A binder at this site on eukaryotic translation initiation factor 5A-2 has to cover an exposed stretch of β-strands, where a small nonpolar patch lies among lysines, histidines, serines and acids. Burying the patch also strips water from those polar neighbours, which then need new partners.

Target: MSDDHHDDEHFHTGDSGAAATFPKQCSALRKNEHVMIKGRPCKIVEMSTSKTGKHGHAKVHMVAIDIFTSKKLEDICPSTHNMDVPVVKRREYLLMAIDDGYCSLMDPESCEQKDDLKLPDTELGQQIRDAYEKDEGSVLVQVVSAIGEEAILGWKVSTKE

Starting minibinder, 86 residues: MLTFQEIYERLKGMNEEEQAEFMMEVILDHAERLTYHGAMRAIFNILVMLEGEDEELGDLFFDVIREWMEENPGISEEEEEEELLQ

Here is the predicted structure of the unmutated complex.
């Protein structure tokens, strides 16, 4: 079992902070927030409450989309239950090159290089490739990370040099 | 397959514990015909109905739902096609 500490005691998986997730009461979650369902980091798209209950009677039905796979997941939980909320990080990188399916990325503020992500094999990836090959401006990609998983999930073209 | 009306009439003759077990039995009898998402919607709709009639019955049914979800997390998921290409 991995340890979610921020100190340098153990590192066995991903970015091992003590705060890979944090607890939040189910009733405090809102549409567009994130939640862990069946081990997956998801974005909530729908919420329904069965009844305003006493002694924990009210139940919440959540429908959410896995932020990496786009699969729909659902859960039914007591309104007073603490849910795990993933820490979701989003960074924009300048797309410097595509080589053998891998993207050479650069943080535009720090100039730090990142070369370990593949271009998605989806329509998104094709759009990025087309934009890059069209060469009408700088292509910026949005890299999203959560729970030790990381992927390119968005892009834009900046007309700034 | 029982209709909602038939289910409702059967429930009237049962105590709360019998009602909770019966509702899960109905769902389980037809679970192989439902996608995971269809089952979850049906289960929640039934839960809302039961809580509206009797809060304690709703809680009993919820306990049965949670146990079922913990024992069968992958069956409905595997049969649910991913239609997120839309």
């Amino acid at each position: 079992m991995s340890d979610d500490h921020h100190d340098d005691e153990h590192f066995h998986t991903g970015d091992s902070g003590a705060a890979a997730t944090f607890p939040k009461q189910c009733s405090a979650l809102r549409k567009n927030e994130h939640v862990m369902i069946k081990g997956r980091p998801c974005k909530i798209v729908e919420m329904s409450t069965s009844k305003t209950g006493k002694h924990g009677h009210a139940k919440v039905h959540m429908v959410a989309i896995d932020i990496f796979t786009s699969k729909k997941l659902e859960d039914i939980c007591p309104s007073t239950h603490n849910m795990d909320v993933p820490v979701v990080k989003r960074r924009e990188y300048l797309l410097m090159a595509i080589d053998d399916g891998y993207c050479s990325l650069m943080d535009p503020e720090s100039c730090e290089q990142k070369d370990d992500l593949k271009l998605p094999d989806t329509e998104l990836g094709q759009q990025i490739r087309d934009a890059y090959e069209k060469d009408e401006g700088s292509v910026l990609v949005q890299v999203v990370s959560a729970i030790g998983e990381e992927a390119i999930l968005g892009w834009k073209v900046s007309t700034k040099e | 397959m029982l209709t909602f009306q038939e289910i409702y009439e059967r429930l009237k003759g049962m105590n709360e514990e019998e009602q909770a077990e019966f509702m899960m039995e109905v769902i389980l009898d037809h679970a192989e015909r439902l996608t995971y998402h269809g089952a979850m919607r049906a289960i929640f709709n039934i839960l809302v109905m039961l809580e509206g009639e009797d809060e304690e019955l709703g809680d009993l049914f919820f306990d049965v739902i949670r146990e079922w979800m913990e024992e069968n997390p992958g069956i409905s998921e595997e049969e649910e096609e991913e239609e997120l290409l839309q």

All structures and binding effects here are computed, not measured, and may be mistaken.

The binder starts out docked through helices 3 and 4. Its M40, F44 and F62 surround target I76, while its E51 and D59 pair with target K59. Each design is made from the best one so far, called the parent.

Predicted binding after F44→I/F62→M/R66→I deteriorates. In the parent, F44 lies across target S48–S50 and H61, F62 covers target I76–P78, and R66 has no stable partner. Removing both rings may leave the sheet poorly covered, though the variant cannot be docked reliably enough to check.

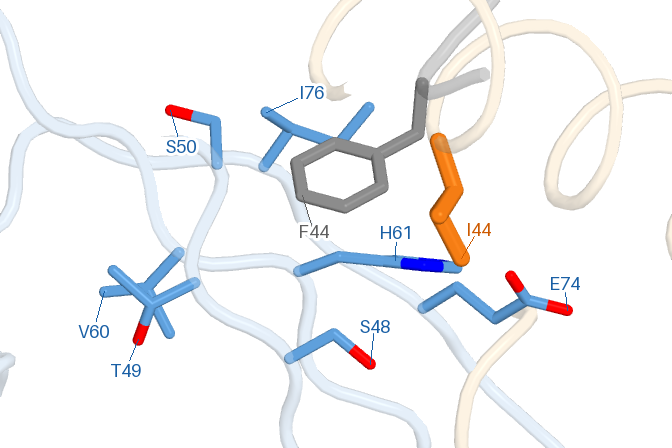
F44→I on the parent's pose, with the old side chain gray, the new one orange and target residues, including S48, H61 and I76, blue. In every panel, a dashed line is a polar contact in that particular model; the description keeps to bonds found in a majority of the models.

It would seem that E51→D/E55→G/L84→F leaves predicted affinity lower. The parent's E51 and E55 form salt bridges with target K59 and K51 respectively, and its loop residue L84 rests on target S70 and K71. The variant's placement is uncertain. Glycine removes a charge and could loosen helix 4, but its share of the loss is unknown.

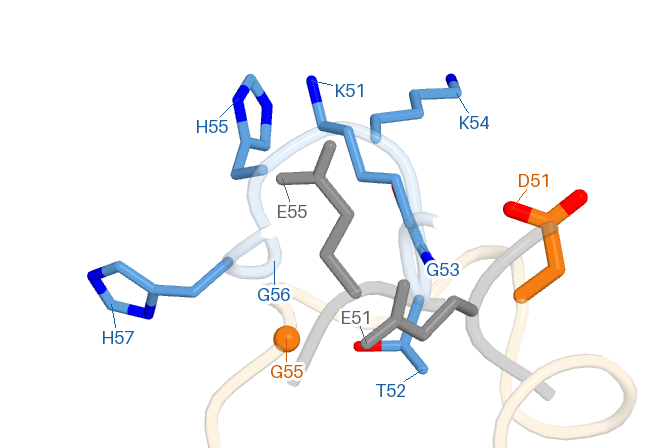
E51→D/E55→G beside the target loop from K51 to H57.

Modelled binding with Y36→M/H37→K/F62→D worsens. On the parent's helix 3, Y36 hydrogen-bonds to target K38 and H37 to target E74. No dependable complex emerges for the variant. Methionine lacks the hydroxyl, and aspartate would bring a charge against nonpolar target I76 and P78, a plausible cost.

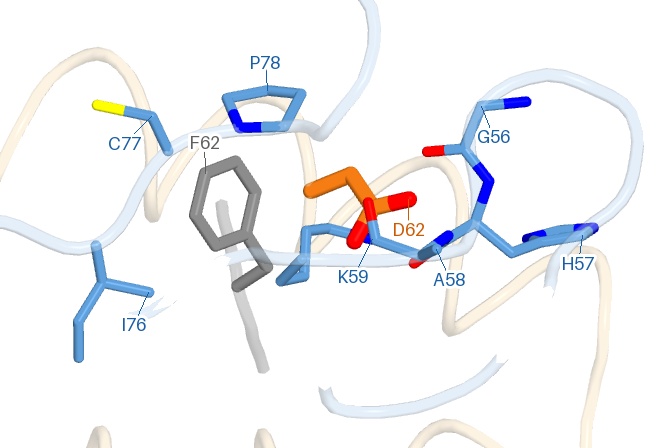
F62→D on the parent's pose, near target K59, I76 and P78.

Against the target, M40→K/F44→E/F62→V is expected to make a worse binder. All three parent side chains touch target I76, and two now become charged. The new contacts are unresolved, but burying those charges would probably be expensive.

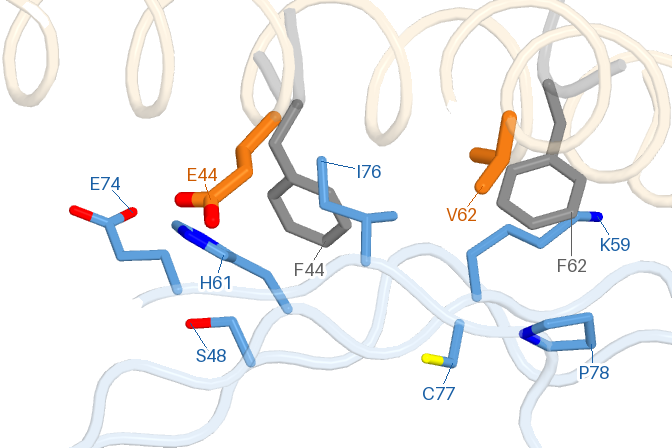
F44→E/F62→V on the parent's pose, with target K59, H61 and I76.

When introduced into this binder, Y36→K/F44→I/L84→Q impairs computed binding. Lysine puts a like charge where Y36 bonds to target K38, and isoleucine lacks the flat face that F44 presents to the sheet. Either could matter, and with no settled pose both remain conjecture.

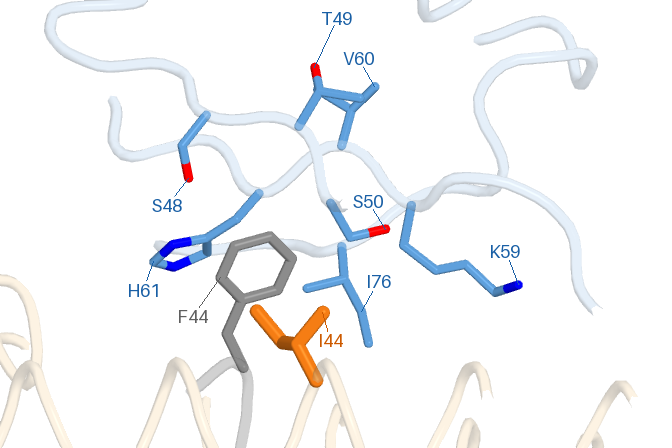
F44→I among target S48, S50, H61 and I76.

Flag on F44→N/E51→F/E77→R: predicted affinity loss. The binder gives up its ring over target H61 and one acid paired with target K59, whereas its loop residue E77 has no regular contact to lose. The first two changes seem the likelier causes, although the variant finds no clear docking position.

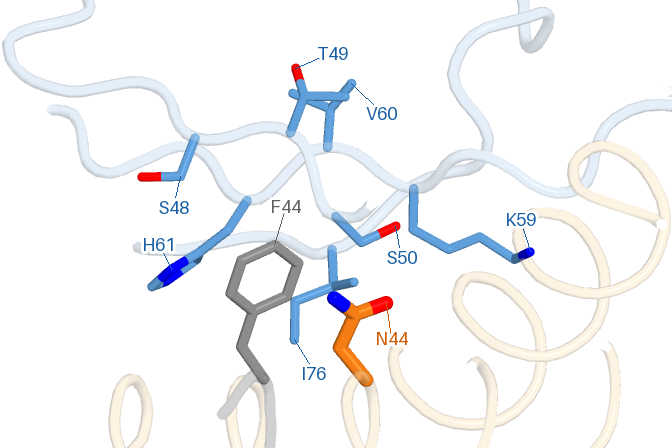
F44→N on the parent's pose, facing target S48, K59 and H61.

Predicted binding after T35→G/F44→Y/S76→T improves greatly. Binder Y44 keeps a ring against target K59, H61 and I76, and adds hydrogen bonds to the backbone of target S48, S50 and K59. Its hydroxyl plausibly satisfies polar groups that phenylalanine can only cover. In the binder's loops, G35 stays out of contact, T76 reaches target K71, and N72 gains a backbone hydrogen bond with target K38, so tyrosine may not account for everything. This design becomes the parent.

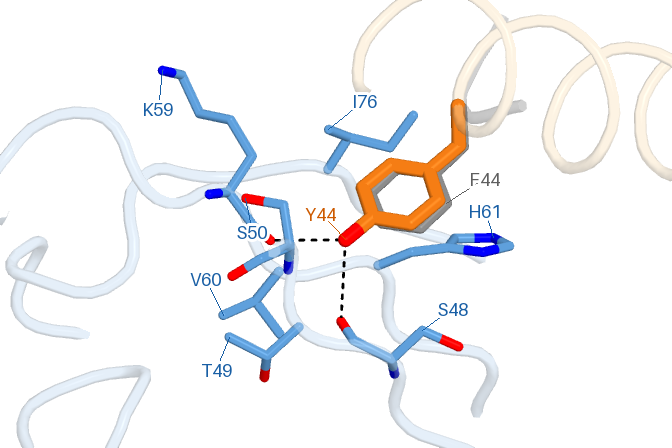
F44→Y with target S48, S50, K59 and H61.

Computed affinity appears lower with R41→L/Y44→F/F62→S. The binder's R41 salt bridge to target E46 disappears, and L41 only grazes target H61. Binder F44 still lies on the sheet but lacks the backbone hydrogen bonds, while S62 touches target K59 and lets go of I76–P78. A new contact from binder I65 to target I76 apparently cannot compensate.

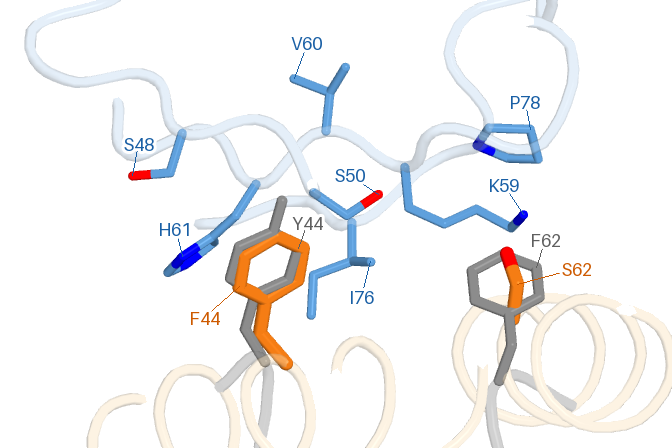
Y44→F/F62→S near target S48, K59, I76 and P78.

Modelled binding with E21→K/L28→K/F62→V improves. Binder V62 retains target K59 and P78, I65 now meets target I76, and R66 settles against target C77 and hydrogen-bonds to H81. The smaller nonpolar side chain may let helix 4 fit more closely, which suggests that valine was not the main trouble in its earlier combination. The helix 2 lysines make no lasting contact, though they could act through overall charge. All three mutations carry forward.

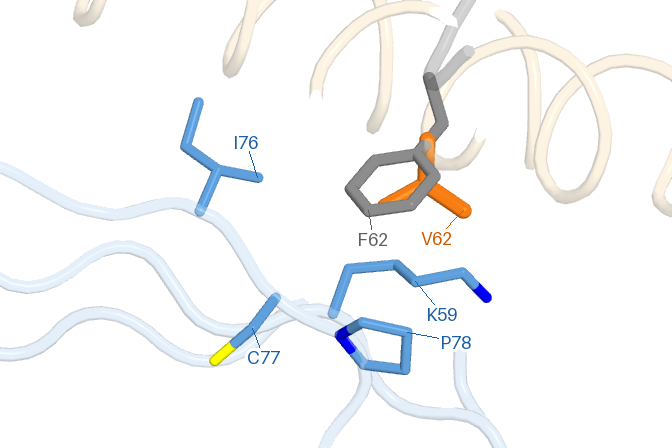
F62→V beside target K59, I76, C77 and P78.

Against the target, M40→R/E55→Q/V62→D makes for a much worse binder in the predictions. The parent's M40 lies along target E74–I76, its V62 on target K59 and P78, and its E55 on target H55. The variant has no trustworthy pose, perhaps because two nonpolar contact residues now carry charges.

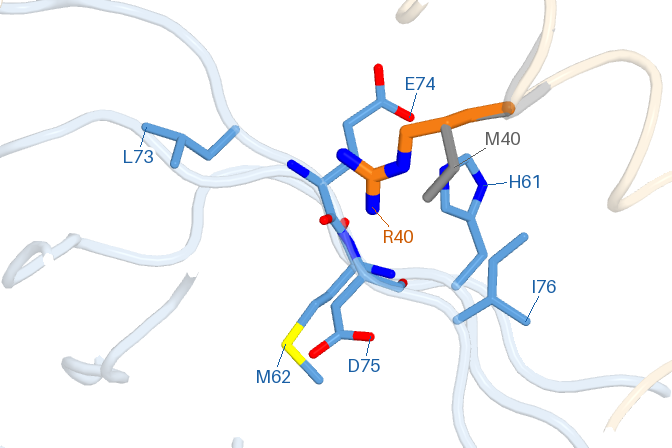
M40→R on the parent's pose, over target E74, D75 and I76.

Introducing R41→M/Y44→H/R66→F severely impairs predicted binding. The parent's R41 pairs with target E46, Y44 bonds to the target backbone, and R66 engages target D75, I76 and H81. The variant docks differently, with M41 on target S70, H44 on target I67 and S70, and F66 on target E46 and V63. The lost polar bonds probably help fix the binder's orientation.

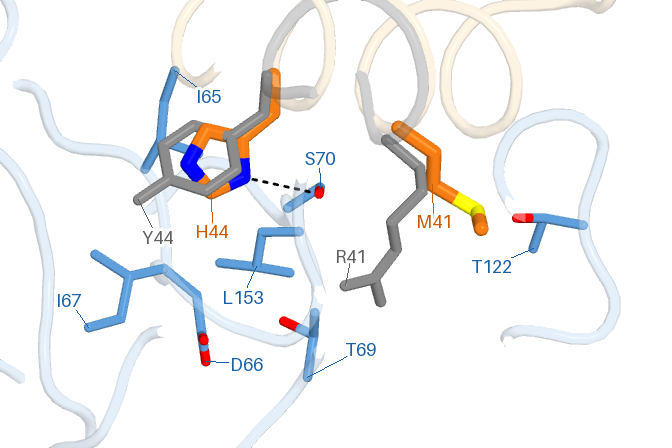
Y44→H/R41→M near target I67 and S70, with the parent laid onto the variant's pose.

Flag on M40→Y/V48→Q/E55→Y: large predicted affinity loss. In the parent, V48 only brushes target S50 and E55 leans on target H55, while M40 fits along target E74–I76. A rigid ring may not fit where flexible methionine does, but the complex is too uncertain to show it.

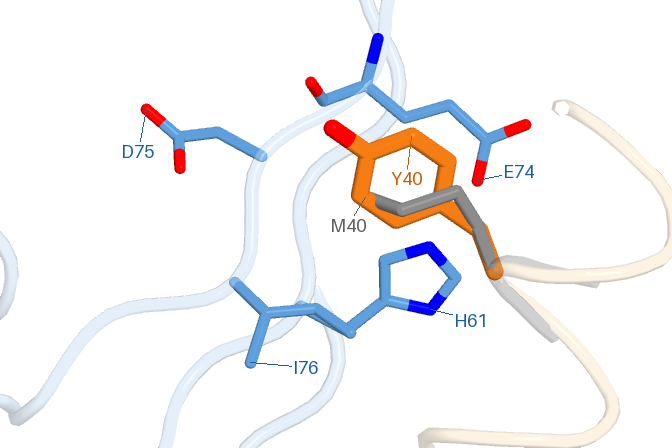
M40→Y on the parent's pose, beside target H61 and E74–I76.

Computed binding after R33→N/E51→D/I75→F improves. Binder D51 keeps the salt bridge to target K59 and the contact with T52, and trades a hydrogen bond to target S50 for one to H57. Binder V48 now sits against target S50, and E55 against target H57. The shorter acid may suit this loop, with its earlier poor showing owed to different companions or a different parent. Binder N33 has no stable contact, and F75 skims target K71 and K72 where I75 met target K38. This design is the new parent.

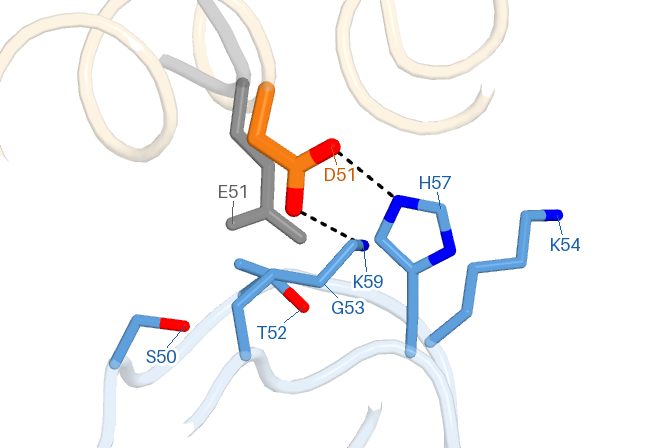
E51→D with target S50, T52, H57 and K59.

It would seem that M40→H/Y44→H/R66→K leaves modelled affinity far lower. No reliable pose remains. Histidine is more polar than the binder's M40 and probably too short to reach the target backbone as Y44 does. Lysine keeps the charge of binder R66 but lacks the branched head that can link target D75, I76 and H81.

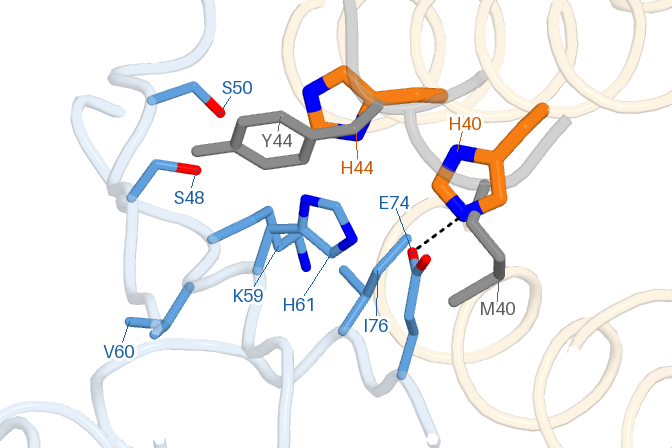
Y44→H/M40→H among target S48, K59, E74 and I76.

Predicted binding with M40→L/R41→N/E55→L worsens sharply. Asparagine cannot replace the binder's salt bridge to target E46, and branched leucines replace the side chains lying on target E74–I76 and H57. The variant cannot be placed with confidence, so contacts do not reveal which change matters most.

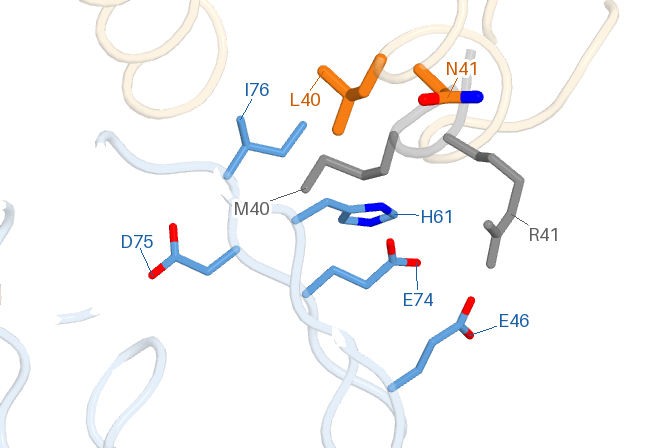
M40→L/R41→N on the parent's pose, near target E46, H61 and I76.

Against the target, R66→V/N72→I/E82→K is expected to make a far worse binder. Binder V66 hardly reaches target P78 and loses arginine's bonds to target D75, I76 and H81. Binder I72 drops the backbone bond with target K38, and position 82 stays off the interface. The binder also shifts, parting R41 from target E46 and Y44 from target V60 and the S48 backbone, which suggests that these anchors support one another.

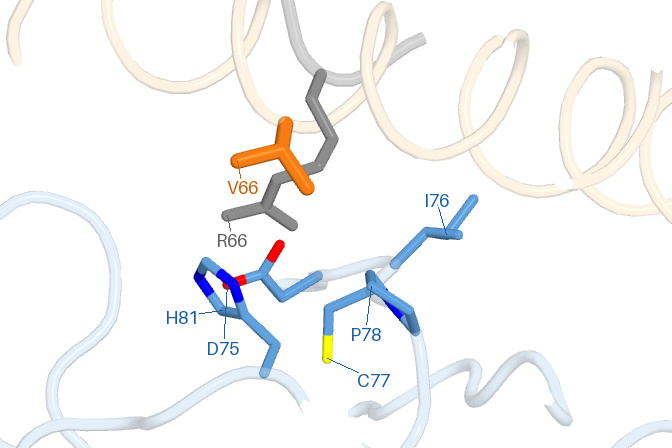
R66→V beside target D75, I76, P78 and H81.

The best design overall is the one made by R33→N/E51→D/I75→F, which also inherits T35→G/F44→Y/S76→T and E21→K/L28→K/F62→V. It is predicted to bind far better than the start, with a confidently modelled interface.

Its sequence: MLTFQEIYERLKGMNEEEQAKFMMEVIKDHAENLGYHGAMRAIYNILVMLDGEDEELGDLFVDVIREWMEENPGFTEEEEEEELLQ

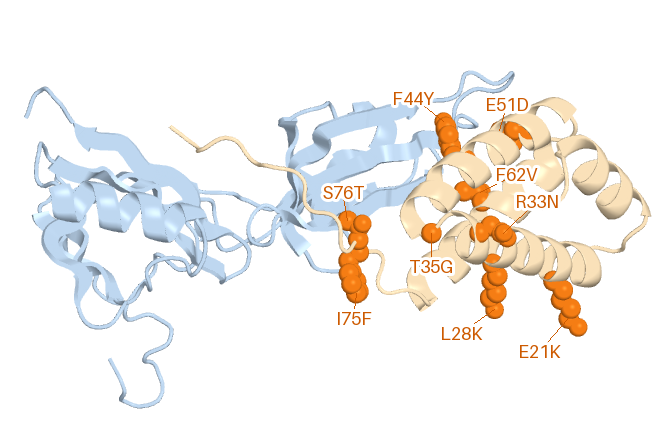
The whole final complex, with the target pale blue, the binder pale orange and side chains that differ from the start as orange spheres.

The predictions favor a nonpolar cover over target I76, held in place by polar bonds, although no mutation is tested alone and each preference is an inference. On binder helix 3, they favor tyrosine at 44, whose ring covers the sheet while its hydroxyl reaches the backbone, and flexible methionine at 40. Around these, binder H37 bonds to target E74, R41 pairs with target E46, and a short acid at 51 joins binder D59 in holding target K59. On helix 4, they favor a compact nonpolar residue such as valine at 62, I65 and M69 over target I76, and arginine at 66 to span target D75, the I76 backbone and H81. The following loop adds a backbone bond from binder N72 to target K38.

They disfavor charges at binder positions 40, 44 and 62, and small polar residues at 44 or 62. Every design that replaces binder M40, R41, Y44 or R66 fares worse, even with leucine for methionine, phenylalanine for tyrosine or lysine for arginine, so the predictions favor keeping those side chains as they are.